Client: The target is Escherichia coli heat shock protein HslJ: MKKVAAFVALSLLMAGCVSNDKIAVTPEQLQHHRFVLESVNGKPVTSDKNPPEISFGEKMMISGSMCNRFSGEGKLSNGELTAKGLAMTRMMCANPQLNELDNTISEMLKEGAQVDLTANQLTLATAKQTLTYKLADLMN

The starting minibinder is: RPERERLLREVRELLEPMKKFLGDKKIKELYLKVAKLVEDYHKISPEEFQFELEDIRKMIKKIENPEARRIFYEIFRLFLRLIRVKRRAQ

This is the structural model for those sequences.
Amino acid sequence: MKKVAAFVALSLLMAGCVSNDKIAVTPEQLQHHRFVLESVNGKPVTSDKNPPEISFGEKMMISGSMCNRFSGEGKLSNGELTAKGLAMTRMMCANPQLNELDNTISEMLKEGAQVDLTANQLTLATAKQTLTYKLADLMN
Amino acid sequence: RPERERLLREVRELLEPMKKFLGDKKIKELYLKVAKLVEDYHKISPEEFQFELEDIRKMIKKIENPEARRIFYEIFRLFLRLIRVKRRAQ
Repeated sequence: MKKVAAFVALSLLMAGCVSNDKIAVTPEQLQHHRFVLESVNGKPVTSDKNPPEISFGEKMMISGSMCNRFSGEGKLSNGELTAKGLAMTRMMCANPQLNELDNTISEMLKEGAQVDLTANQLTLATAKQTLTYKLADLMN
Repeated sequence: RPERERLLREVRELLEPMKKFLGDKKIKELYLKVAKLVEDYHKISPEEFQFELEDIRKMIKKIENPEARRIFYEIFRLFLRLIRVKRRAQ
């Protein structure tokens, strides 16, 4: 009876994970991967030589680029990624979309963006903006 | 589209466990706002929906109970998917 009761309790715990597709992303799922920006609000990005990218390192350090390279300490809580003090280089790009994306990523991470991760796609989203990235480390 | 109906159903399902927290005034206010937004989803513009989501995010940050706050963040992520579906339909 105790062994059967323990098995039933374990089975109920596994059933309690039915909503796993809604579990917030973890630092381990993000860290040590490089993500390349594919779209902004569903519209493809037109950069061809140095596509915007984002990566996450130890202690959720954020690094990447749009027009400018950026870096800063990230926090991930309740699926929300924040970084209040991104350091950025100070260049102007000929491509005006890239200049705007510097402001977009800075504002999104200052406010807090919800993170969604599927097999090979990372999404950073606020009510205003959605950035969709592809995992660059995947084999073709 | 099936994705839209599924997402709305998932929000409703997540609201059920919130009923045990309705003694908390902040949680009750947010619960009622979320329930109404689900009801009104098809009647409002993407811009109106965005405004409501920005307000909801601010309200979630004021929730002190960690279990309730976690569930409302799950709902919020579903709403972020719903606004993208809504924008595509426009």

Consultant: Every structure and effect on binding here is a computational prediction, not a measurement.

Client: Do the binder mutations K25->P, Y73->R and R84->E give the target a stronger partner?

Consultant: No, a far weaker one is predicted. Originally, binder Y73 rests against target N78 and binder R84 against target T130, while position 25 has no steady contact. The variant cannot be placed reliably. Proline may disrupt helix 2, but no mutation is isolated. The start remains the incumbent, the best design so far.

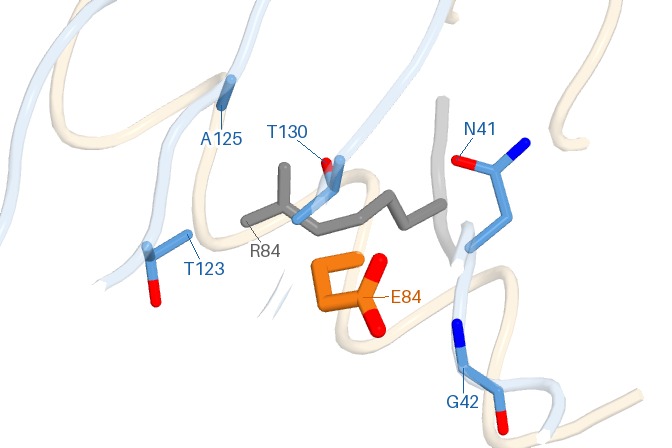
R84->E, with the old side chain gray, the new one orange, and target N41, A125 and T130 blue. Here and below, any dashes link polar atoms that lie close in one sampled model; the text counts only contacts that most of the models share.

Client: Assess whether L53->Y, R57->Y, E74->Q and R77->Y damage binding.

Consultant: They do; predicted binding suffers greatly. In the incumbent, R57 forms a salt bridge with target E80, R77 hydrogen-bonds to target K22, N78 and Q114, and L53 and E74 only graze the target. No convincing complex forms afterward, perhaps because tyrosines cannot replace those arginine contacts.

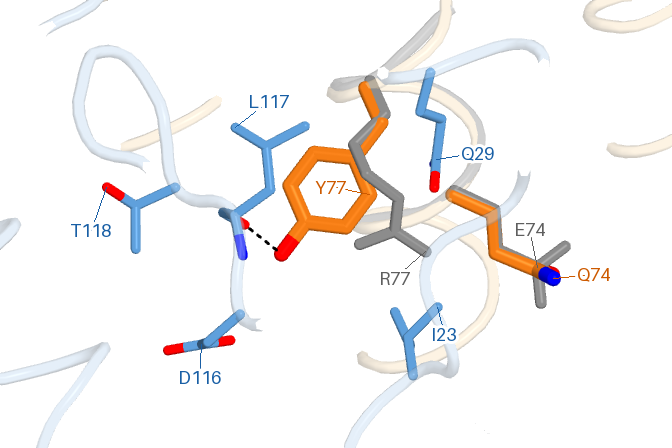
R77->Y and E74->Q, with the old binder overlaid on the new pose, and target I23, Q29 and D116.

Client: Do P2->A, F51->D and R84->E hurt binding?

Consultant: Yes, modelled binding is badly hurt. Of these binder positions, only 84 has a steady contact, with target T130. The variant's placement is uncertain, so contacts explain little.

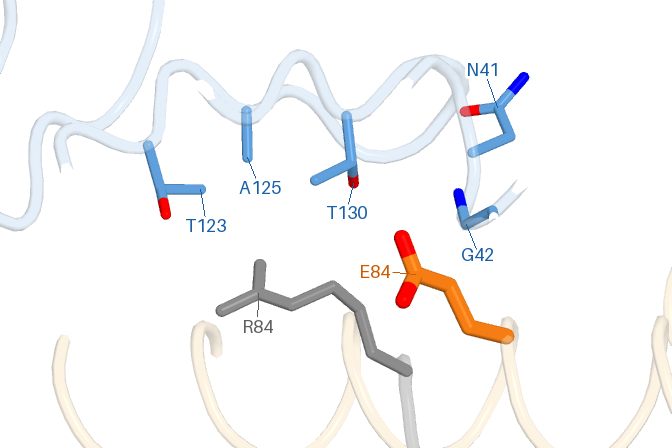
R84->E with target N41, A125 and T130.

Client: If we make R57->H, do we lose affinity?

Consultant: No, we are predicted to gain it. Histidine trades arginine's salt bridge to target E80 and contacts with target E111 for a hydrogen bond to E80. Binder Y73 now also bonds to E80, while binder K61 moves from E80 to the E111 backbone. The shorter side chain may make room for this network. This becomes the incumbent.

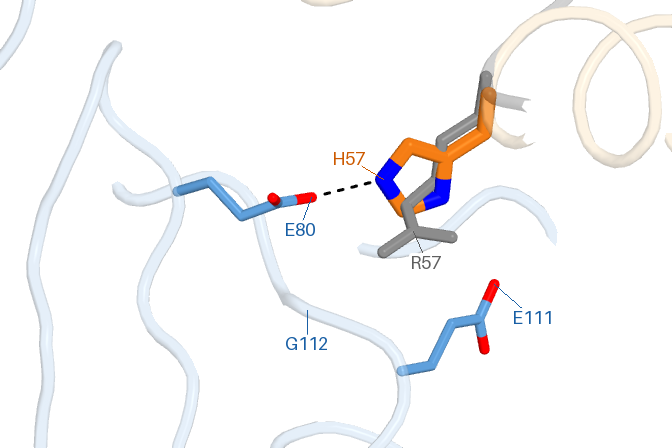
R57->H with target E80, E111 and G112.

Client: How do P46->L, F51->D and R84->E look for binding?

Consultant: Mildly promising: predicted binding improves slightly, and all three carry forward. Unlike phenylalanine, binder D51 forms a salt bridge with target K128, and binder E54 gains one too. Binder E84 adds a hydrogen bond to its packing on target T130; position 46 still has no steady contact. Two of these mutations fare badly in round three, so H57 or the accompanying mutation probably matters.

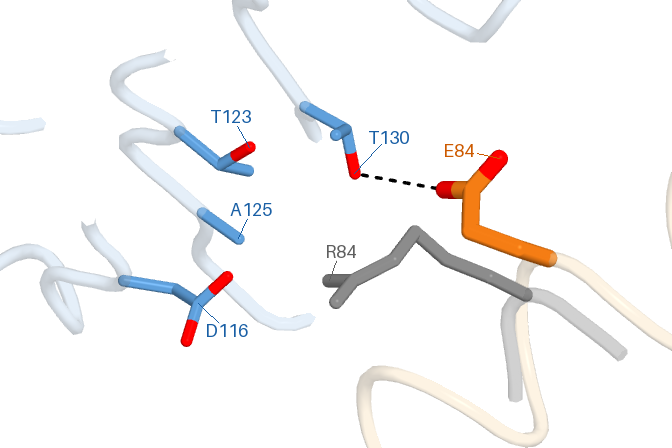
R84->E with target D116, A125 and T130.

Client: Should the variant with E54->F, H57->R, Y73->H and E74->Q bind worse than the incumbent?

Consultant: Yes, it is expected to bind far worse. Binder positions 51 and 54 lose their salt bridges to target K128, and position 73 keeps only target N78. Binder R57 regains its bridge to target E80 and Q74 bonds to the target's K22 backbone, apparently without compensating.

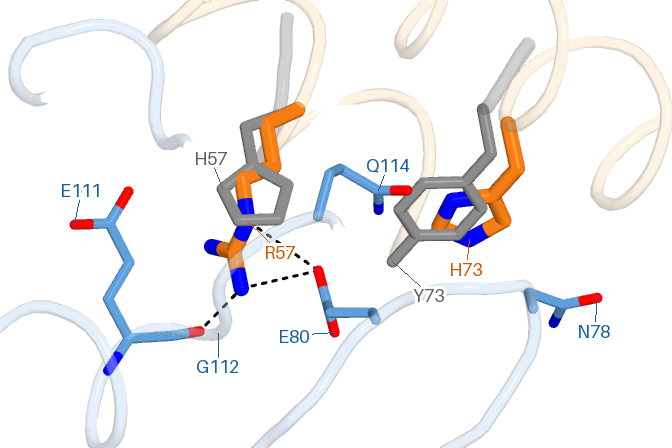
H57->R and Y73->H with target N78, E80 and E111.

Client: Does H57->T give the target a stronger partner?

Consultant: No, a weaker one is predicted. Threonine makes no steady contact, and target E80 loses its hydrogen bonds from both binder positions 57 and 73. Threonine is probably too short to sustain that network.

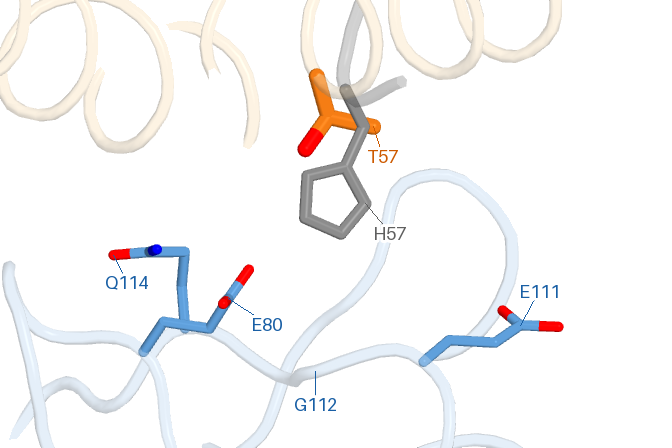
H57->T with target E80, E111 and Q114.

Client: Assess whether H57->S, E74->I and F76->Y damage binding.

Consultant: They do; computed binding suffers. Binder I74 now sits against target D21 and K22, and binder Y76 adds a hydrogen bond to the target's A127 backbone. But serine merely brushes target E111, and both bonds to target E80 vanish again, which plausibly outweighs the gains.

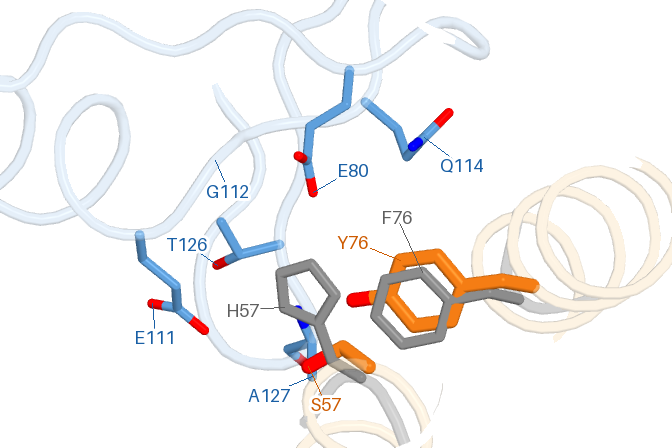
H57->S and F76->Y with target E80, Q114 and A127.

Client: Do Q50->E, H57->Q and F76->L hurt binding?

Consultant: Yes, severely, by prediction. In the incumbent, Q50 bonds to the target's A127 backbone, H57 bonds to target E80, and F76 leans on target Q114. With all three changed there is no dependable pose, and the blame cannot be divided.

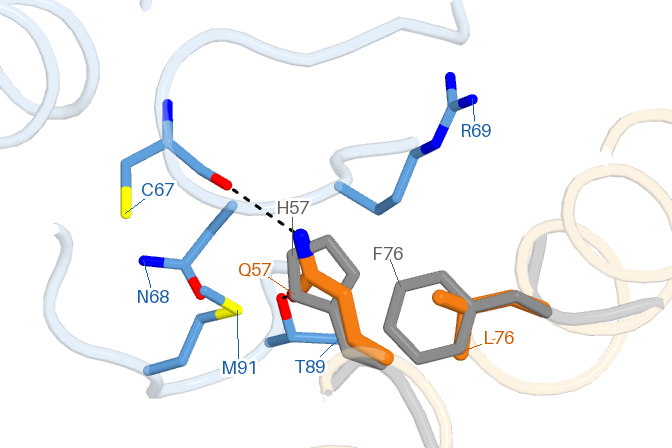
H57->Q and F76->L, with the old binder overlaid on the new pose, and target N68, T89 and M91.

Client: If we make R1->S, E52->R, R69->K and R88->A, do we lose affinity?

Consultant: No, predicted affinity rises slightly, making this the incumbent. Binder position 69 grazes target N78 before and after, and the other three have no steady contact. Elsewhere, binder L53 settles against target A127 and binder K61 gains a salt bridge to target E111, so the benefit seems indirect.

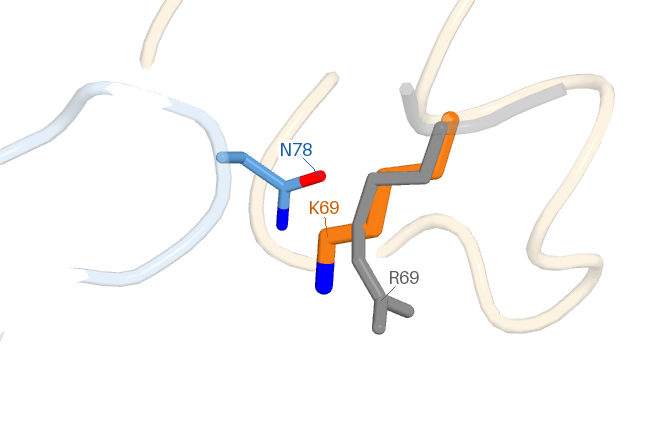
R69->K with target N78.

Client: How does D51->W look for binding?

Consultant: Unremarkable, with predicted binding about unchanged, so the incumbent stays. Tryptophan finds no steady partner, and target K128 loses both salt bridges. Binder Y73 and L80 gain packing on target Q114 and A125, respectively. Either that compensates or the bridges contribute little.

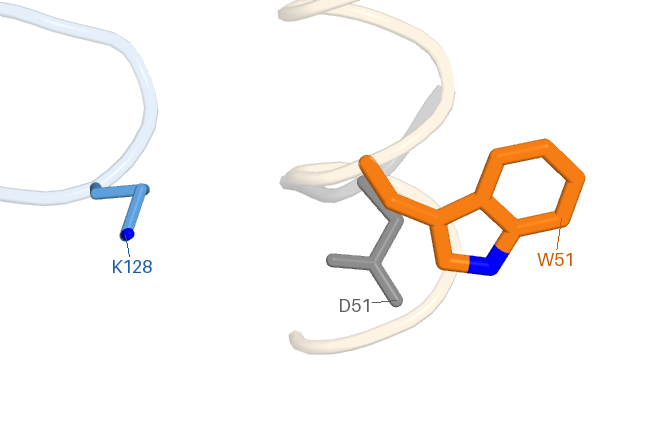
D51->W with target K128.

Client: Should the variant with D51->Y, Y73->K, R77->E and L80->H bind worse than the incumbent?

Consultant: Yes, far worse is the prediction. The incumbent's Y73, R77 and L80 together cover target N78, E80, Q114 and T126, and the variant has no trustworthy placement. Since position 51 tolerates tryptophan, I suspect those three helix 4 mutations, which remove an aromatic ring, reverse a charge and make a hydrophobic contact polar.

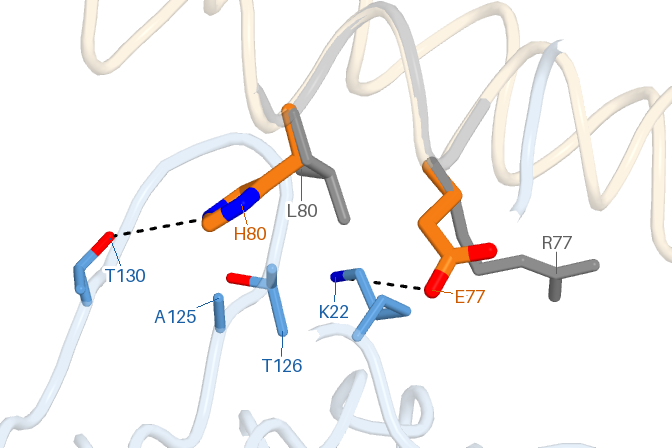
L80->H and R77->E, with the old binder overlaid on the new pose, and target K22, A125 and T126.

Client: Do G23->K, Q50->E, D51->E and Y73->S give the target a stronger partner?

Consultant: No, a much weaker one is predicted. Binder S73 loses tyrosine's contacts with target N78 and E80. Binder E50, lacking an amide donor, loses the bond to the target's A127 backbone, and binder E51 only skims target K128. Position 23 stays out of steady contact. Any of these losses could contribute.

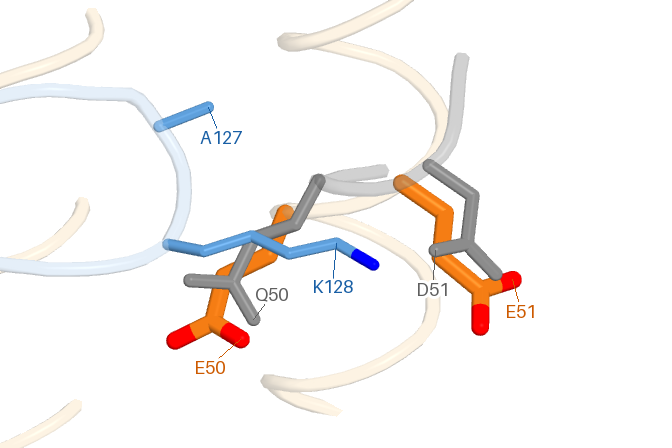
Q50->E and D51->E with target A127 and K128.

Client: Assess whether E39->M, Q50->M and H57->R damage binding.

Consultant: They do; modelled binding suffers heavily. Binder M50 still touches target K128 but loses the bond to A127, and binder R57 engages target E111 instead of E80. Position 39 makes no steady contact either way, so the other two are likelier causes.

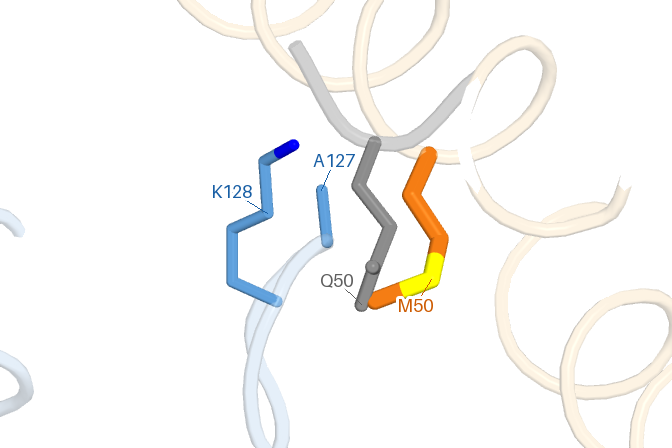
Q50->M with target A127 and K128.

Client: Which design ranks highest overall?

Consultant: The incumbent from round ten, predicted to bind far better than the start. It carries R1->S, P46->L, F51->D, E52->R, R57->H, R69->K, R84->E and R88->A: SPERERLLREVRELLEPMKKFLGDKKIKELYLKVAKLVEDYHKISLEEFQDRLEDIHKMIKKIENPEAKRIFYEIFRLFLRLIEVKRAAQ

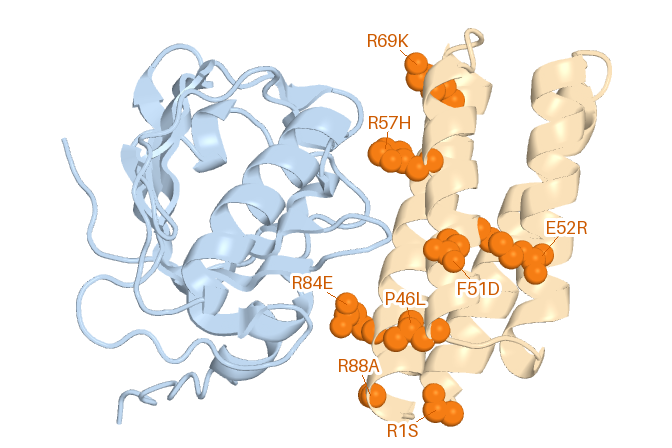
The final complex, with the target pale blue, the binder pale orange, and side chains that differ from the start as orange spheres.

Client: What does this target want from a binder?

Consultant: The predictions favor an interface carried by helices 3 and 4. The clearest preference is histidine at 57, hydrogen-bonding to target E80 alongside binder Y73. With support only from combined mutations, they also favor an amide at 50 for the target's A127 backbone, arginine at 77 for target N78 and Q114, and hydrophobic side chains at 76 and 80 against Q114. Acids at 51 and 54 suit target K128, though 51 also accepts tryptophan, and glutamate at 84 can bond to target T130.

They disfavor arginine or short side chains at 57, and sets of mutations that replace binder Q50, Y73 or R77, even when new contacts appear elsewhere.